Nanobody substitutions against a Brucella intermedia UbiC transcription regulator-associated domain

The starting design is a nanobody (VHH) modelled against a UbiC transcription regulator-associated domain-containing protein from Brucella intermedia. Every structure and binding effect here comes from computation, with nothing measured. Residues are numbered sequentially along each chain, not by an antibody scheme.

Target: MRRRLGLPEGEILVHMRAVHYGNGQPFQLEDRWVNLRASPELEKADFWQLNANEWLVRNAPYLRADLTFSAENANRRDARLLQTEPGQALLIMHRTTWNALGPITTARVAFQPGHLVSTEKAANRG

Starting design: QVQLVESGGGLVQPGRSLRLSCAASGYPGYFFRMAWYRQAPGKQRELVASILGDNLTKYADSVKGRFTISRDNGKNTVYLQMNSLKPEDTAVYYCNVGSKDYWGQGTQVTVSS

The nanobody sits across a target strand (L13 to V19) and a nearby loop (L42 to W48). In CDR1, Y27 lies against the target's F47 and W48 and hydrogen-bonds to their backbone, while Y30 and F32 cover the target's M16 and its surroundings. In CDR2, D54 and N55 hydrogen-bond to the strand's backbone, and D54 and K58 form salt bridges with the target's R17 and E43, respectively. CDR3 reaches the target's K44 and W48. This is the first working design; each step is made from, and compared with, the working design of the moment.

1. Y30W/L52V is expected to be a weaker binder. In CDR1, tryptophan keeps the tyrosine's contact with the target's M16 and A18 but loses R17. In CDR2, leucine rested against the target's E43, and the shorter valine only grazes E43 and V14. Either loss of packing could be responsible.

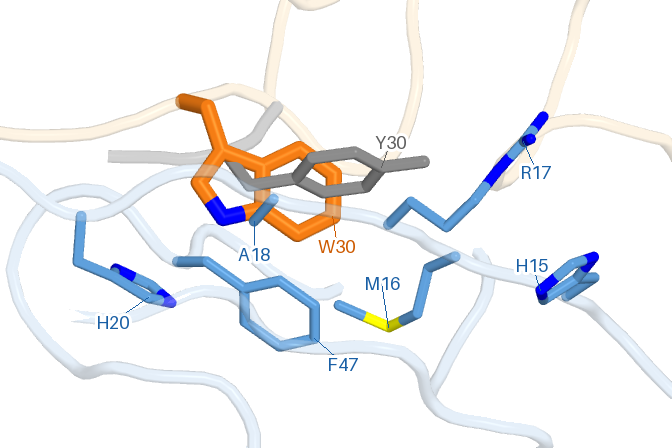
Y30W near the target's M16, R17 and A18, with the old side chain gray, the new one orange and target residues blue. Throughout, dashed lines are the polar contacts of just the one model drawn; only those that persist from model to model count as bonds in the text.

2. With D54Y/S99H, the nanobody is expected to be a much weaker binder, and no reliable pose emerges. D54 paired with the backbone of the target's H15 and formed a salt bridge with R17, which neutral tyrosine cannot replace. Histidine also adds bulk in CDR3, where serine hydrogen-bonded to the backbone of the target's K44.

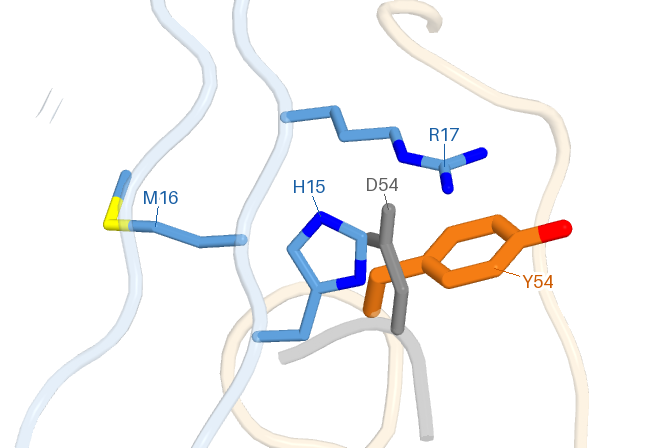
D54Y beside the target's H15, M16 and R17.

3. G53N/S99D is also expected to be a much weaker binder, with its placement uncertain. G53 in CDR2 only skims the target's V14 to M16, but a side chain there may crowd the strand or strain the loop. Aspartate at binder position 99 could also be repelled by the target's nearby D46.

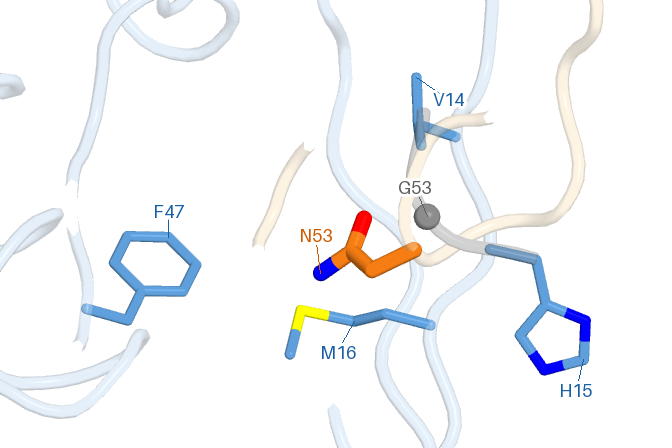
G53N laid onto the earlier pose, with the target's V14, H15, M16 and F47.

4. A much weaker binder is expected from Y30Q/G53L, which has no dependable pose. Glutamine removes the aromatic ring covering the target's M16 to A18, while leucine puts a bulky group where glycine lay close to the same strand. Lost packing and crowding are both plausible.

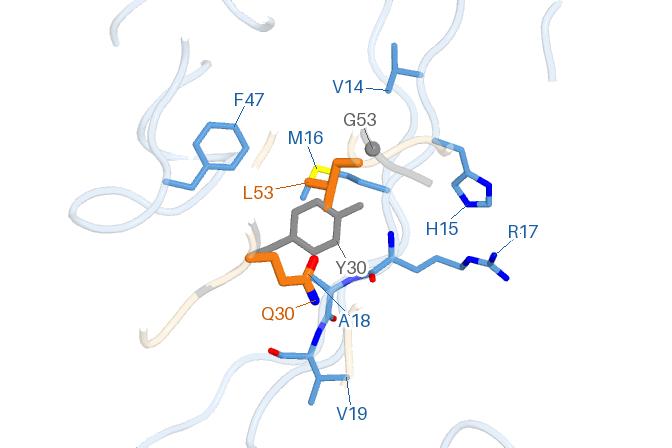
Y30Q/G53L laid onto the earlier pose, with the target's V14 to V19 and F47.

5. Y27D/G53S is expected to be a much weaker binder, again without a settled pose. Aspartate is too short and polar to imitate tyrosine against the target's F47 and W48. Even small serine may be unwelcome at binder position 53, although the accompanying substitution prevents a separate verdict.

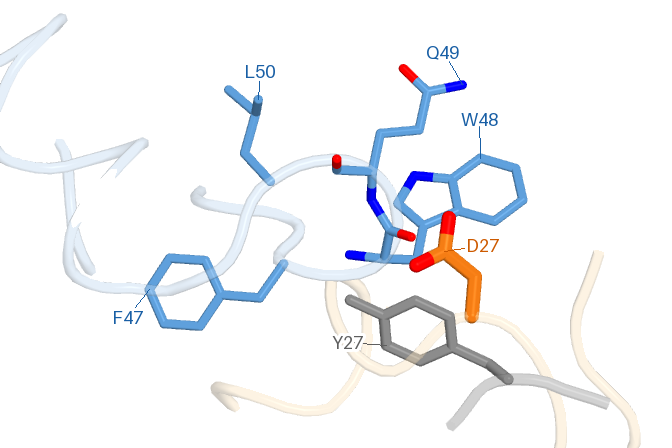
Y27D laid onto the earlier pose, near the target's F47, W48 and Q49.

6. For D54K/N55R, the expectation is a much weaker binder, and the model cannot place it reliably. Lysine reverses the charge facing the target's R17. Arginine adds more positive charge and replaces the compact amide that hydrogen-bonded to the backbone of the target's L13 and H15. Repulsion and poor fit probably combine.

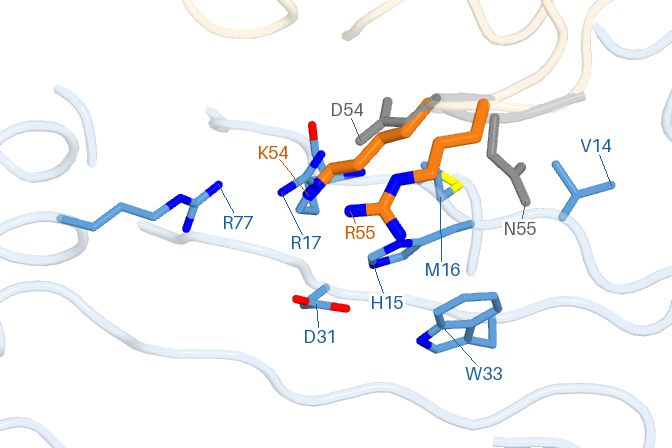
D54K/N55R laid onto the earlier pose, with the target's V14 to R17, W33 and R77.

7. N55Q/L56P is expected to be a much weaker binder, with no convincing pose. Glutamine keeps the amide but extends it, possibly overshooting the target's backbone. Proline restricts CDR2 and removes the leucine that lay against the target's I12 and V14.

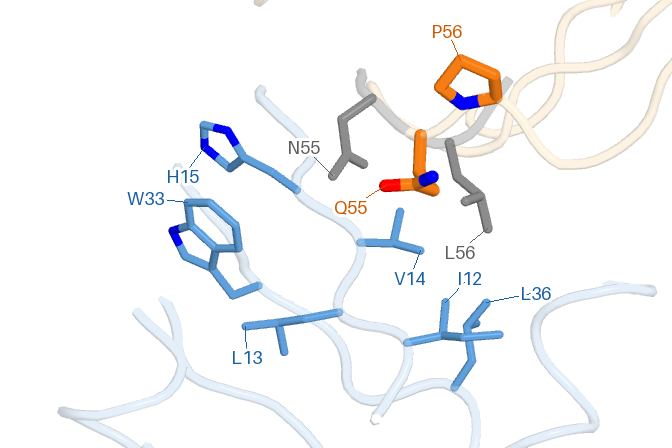
N55Q/L56P beside the target's I12 to H15.

8. F32A/K100P is expected to be a stronger binder and becomes the working design. F32 in CDR1 touched the target's V14, M16, L42 and F47, whereas alanine keeps only F47. In CDR3, proline gives up lysine's contact with the target's W48. However, the binder's P28, Y30 and L52 gain packing against the target's W48, F47 and V14, respectively. Removing the large ring may let its neighbors settle closer, and proline may stiffen CDR3, but the two effects cannot be separated.

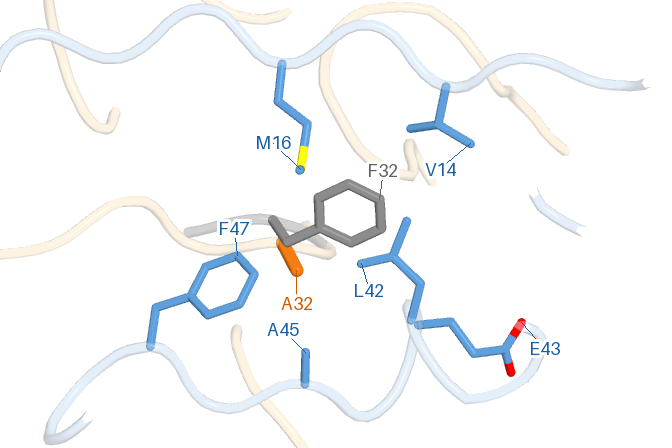
F32A among the target's V14, M16, L42 and F47.

9. Y27D/A32D is expected to be a much weaker binder. Y27, which in the working design also hydrogen-bonds to the target's D46, gives way to an aspartate with no lasting contact. The pose shifts, and D32 meets the target's A52 instead of F47. The binder's R33 and L52 pick up F47, but its P28 and Y30 lose their hold on that loop. Acidic groups seem poorly suited to this aromatic patch.

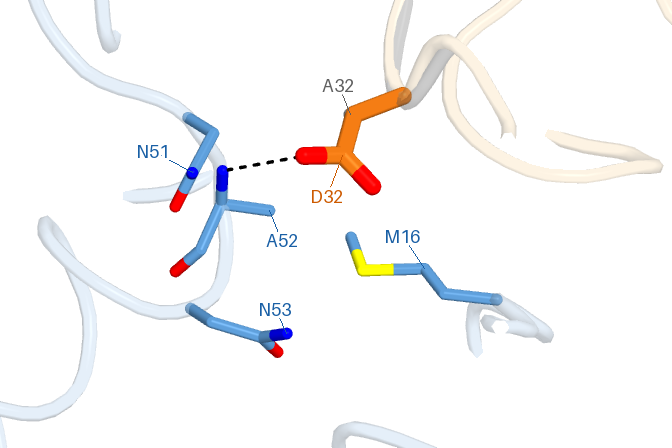
A32D near the target's N51, A52 and N53, with the old binder laid onto the new pose.

10. Y30E/A32L gives what is expected to be a much weaker binder. It docks differently: E30 leaves the tyrosine's site for salt bridges with the target's R77 and R80, and L32 touches the target's M16 rather than F47. The new charge pairs apparently do not make up for the original fit.

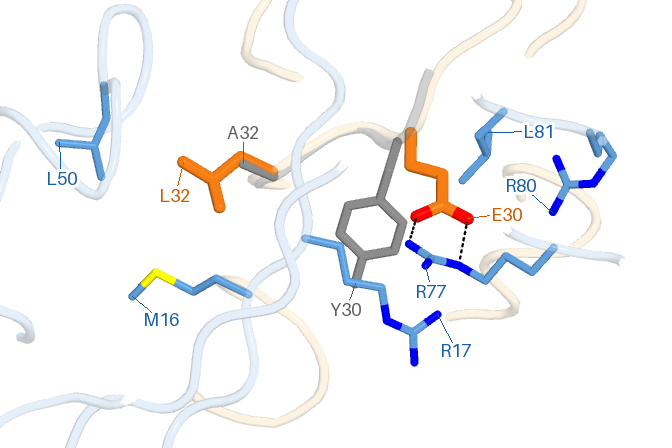
Y30E/A32L with the target's M16, R77, R80 and L81, the old binder laid onto the new pose.

11. With Y30R/N55S, a much weaker binder is expected, and no pose is trustworthy. Arginine replaces the ring spanning the target's M16 to A18 and F47, bringing positive charge near R17. Serine may be too short to reproduce asparagine's hydrogen bonds to the strand.

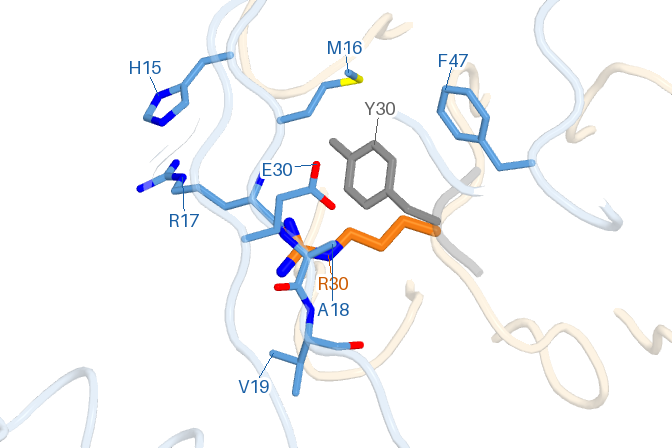
Y30R laid onto the earlier pose, near the target's M16, R17, A18 and F47.

12. Y30E/D101G is expected to be a much weaker binder. Glutamate only brushes the target's R17, A18 and F47, and the binder's D54 and N55 lose packing against the target's M16 and V14. Position 101 in CDR3 has no lasting contact before or after. That points toward the missing ring, though glycine could also loosen CDR3.

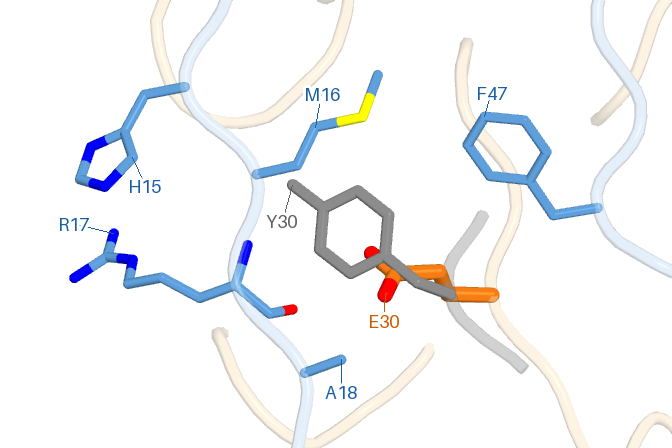
Y30E beside the target's H15 to A18 and F47.

13. R33Y/L52I is expected to be a much weaker binder and lacks a credible pose. Tyrosine removes a CDR1 positive charge at the fringe of the target's E43. Isoleucine branches closer to the backbone than leucine and, like valine earlier, may fit less well by the target's V14, L42 and E43.

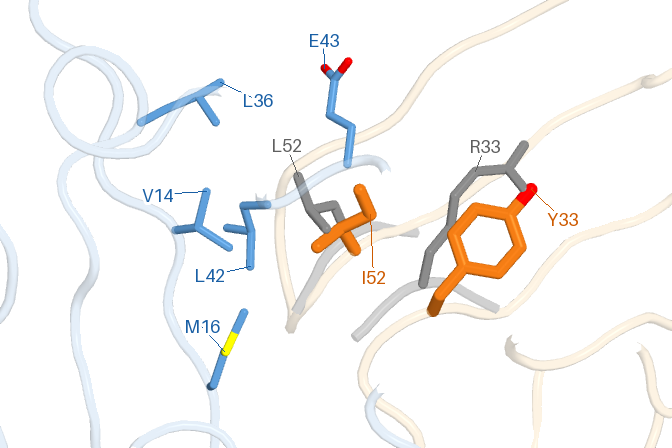
R33Y/L52I near the target's V14, L42 and E43.

14. A weaker binder is expected from G26D/Y30G. G26 in CDR1 only grazed the target's W48, and neither new residue holds a contact. The pose shifts: the binder's Y27 and P28 release W48, while its P28, R33 and L52 find the target's Y21, D46 and M16. These replacements may cushion the loss of the ring.

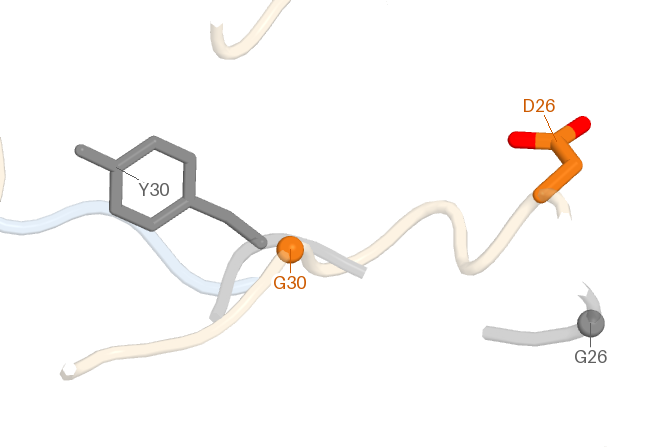
G26D/Y30G with the old binder laid onto the new pose and no target residue close enough to draw.

15. Y27K/Y30F is expected to be a weaker binder. Lysine loses tyrosine's hydrogen bonds to the target's D46 to W48 and hardly reaches W48, although the binder's F31 now packs there. F30 retains the target's M16, A18 and F47 but not R17, and the binder's D54 loses its packing on M16. Position 27 looks like the larger loss.

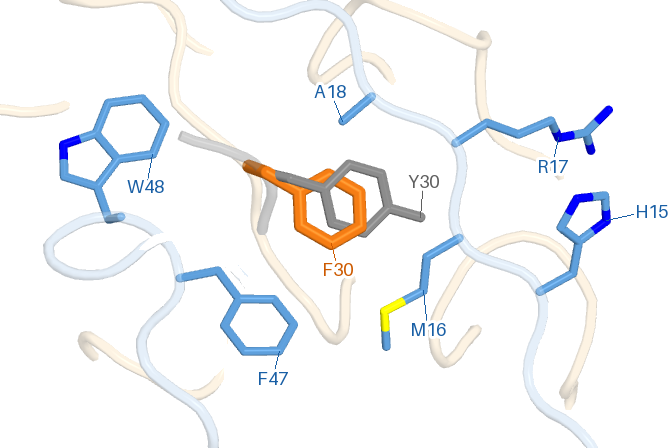
Y30F beside the target's M16, R17, A18 and F47.

16. G26Y/Y30K is expected to be a much weaker binder. Y26 reaches the target's W48 only marginally, as glycine did. K30 hydrogen-bonds to the backbone of the target's R17 and F47 but loses the ring's packing, and the binder's Y27 loses its hydrogen bond to W48. The new polar contacts seem an inadequate trade.

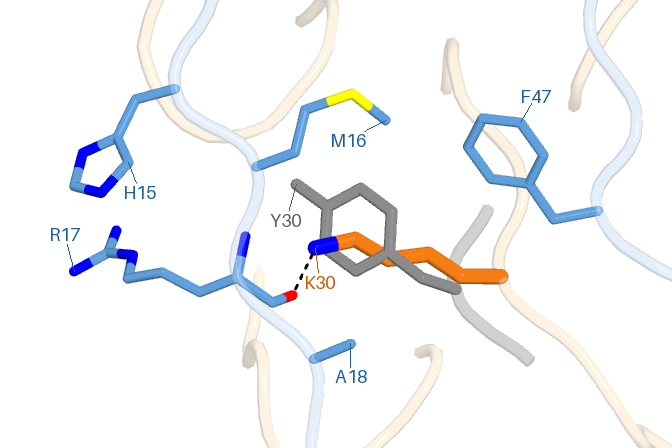
Y30K near the target's M16, R17, A18 and F47.

17. For Y30W/A32D, the expectation is a much weaker binder. The pose shifts, with W30 leaving the target's M16 and F47 for V19 and L81 while retaining R17 and A18. D32 moves to the target's N51 and A52, and the binder's Y27 and P28 let go of W48. As in step 9, aspartate at position 32 accompanies displacement from the aromatic patch.

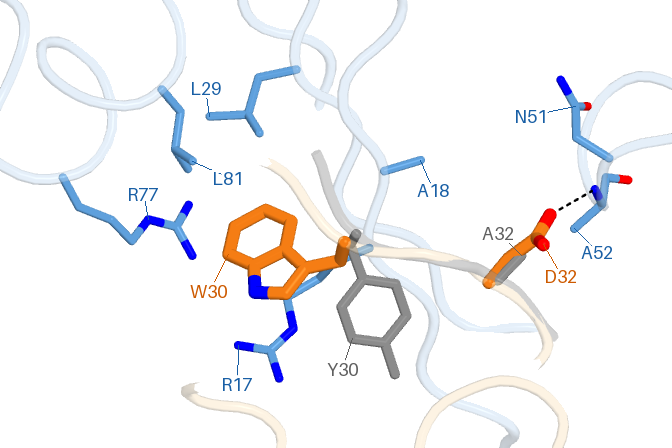
Y30W/A32D with the target's R17, A18, N51, A52 and L81, the old binder laid onto the new pose.

18. F31I/S99A is expected to be a stronger binder and is carried forward as the working design. S99 had already lost its hydrogen bond to the target's K44. Alanine now packs against the target's D46, and the binder's P100 gains contact with W48, suggesting that CDR3 sits closer. Position 31 in CDR1 has no lasting contact either way, so contacts do not explain any contribution from isoleucine.

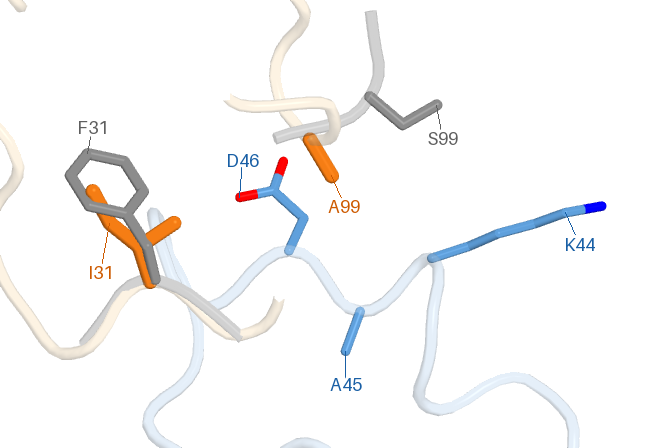
F31I/S99A with the target's K44, A45 and D46.

19. R33Q/D54N is expected to be a much weaker binder, with no reliable pose. In the working design, R33 forms a salt bridge with the target's E43, and D54 forms one with R17. Both replacements can hydrogen-bond but are neutral, which suggests that at least one of these charge pairs matters.

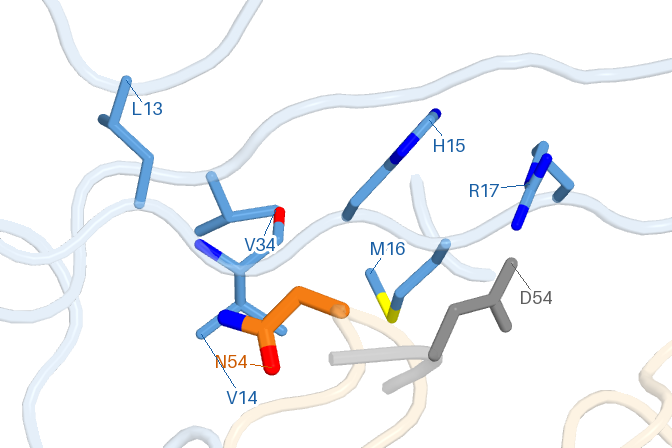
D54N laid onto the earlier pose, beside the target's H15, M16 and R17.

The best design overall is the one from step 18, carrying F31I/F32A/S99A/K100P. It is expected to be a much stronger binder than the starting design, and its interface is modelled with confidence. The framework contributes too, with V2 against the target's W48, and N73 and G74 hydrogen-bonding to the target's R17.

Final design: QVQLVESGGGLVQPGRSLRLSCAASGYPGYIARMAWYRQAPGKQRELVASILGDNLTKYADSVKGRFTISRDNGKNTVYLQMNSLKPEDTAVYYCNVGAPDYWGQGTQVTVSS

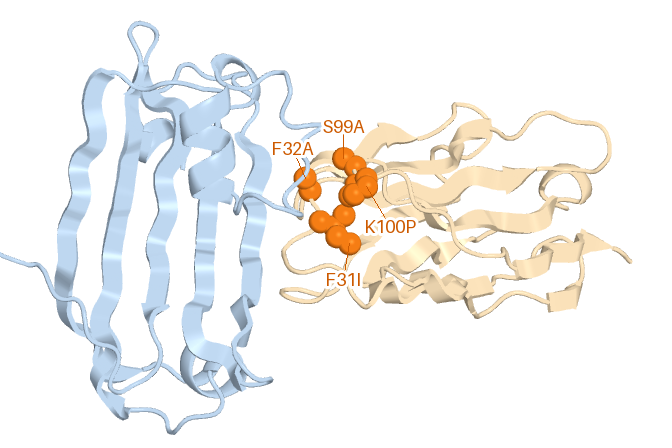
The whole final complex, with the target pale blue, the binder pale orange and side chains that differ from the start as orange spheres.

So what does this target want? Substitutions came in pairs, so individual preferences remain inferences. The predictions favor tyrosine at binder positions 27 and 30: one combines packing and hydrogen bonds at the target's D46 to W48, and the other spans M16 to A18 and F47. Along the target's strand, they favor keeping CDR2 intact, with leucines at 52 and 56 for packing, glycine at 53, and D54 and N55 for backbone hydrogen bonds. They also favor complementary charges, with the binder's D54 facing the target's R17, and its R33 and K58 facing E43.

Near the target's D46 to W48, compact nonpolar residues fare best in the models: alanine at binder positions 32 and 99, and proline at 100. The predictions argue against charged residues at binder positions 27 and 30, aspartate or bulk at 32, any of the side chains tried at 53, and losing the negative charge at 54.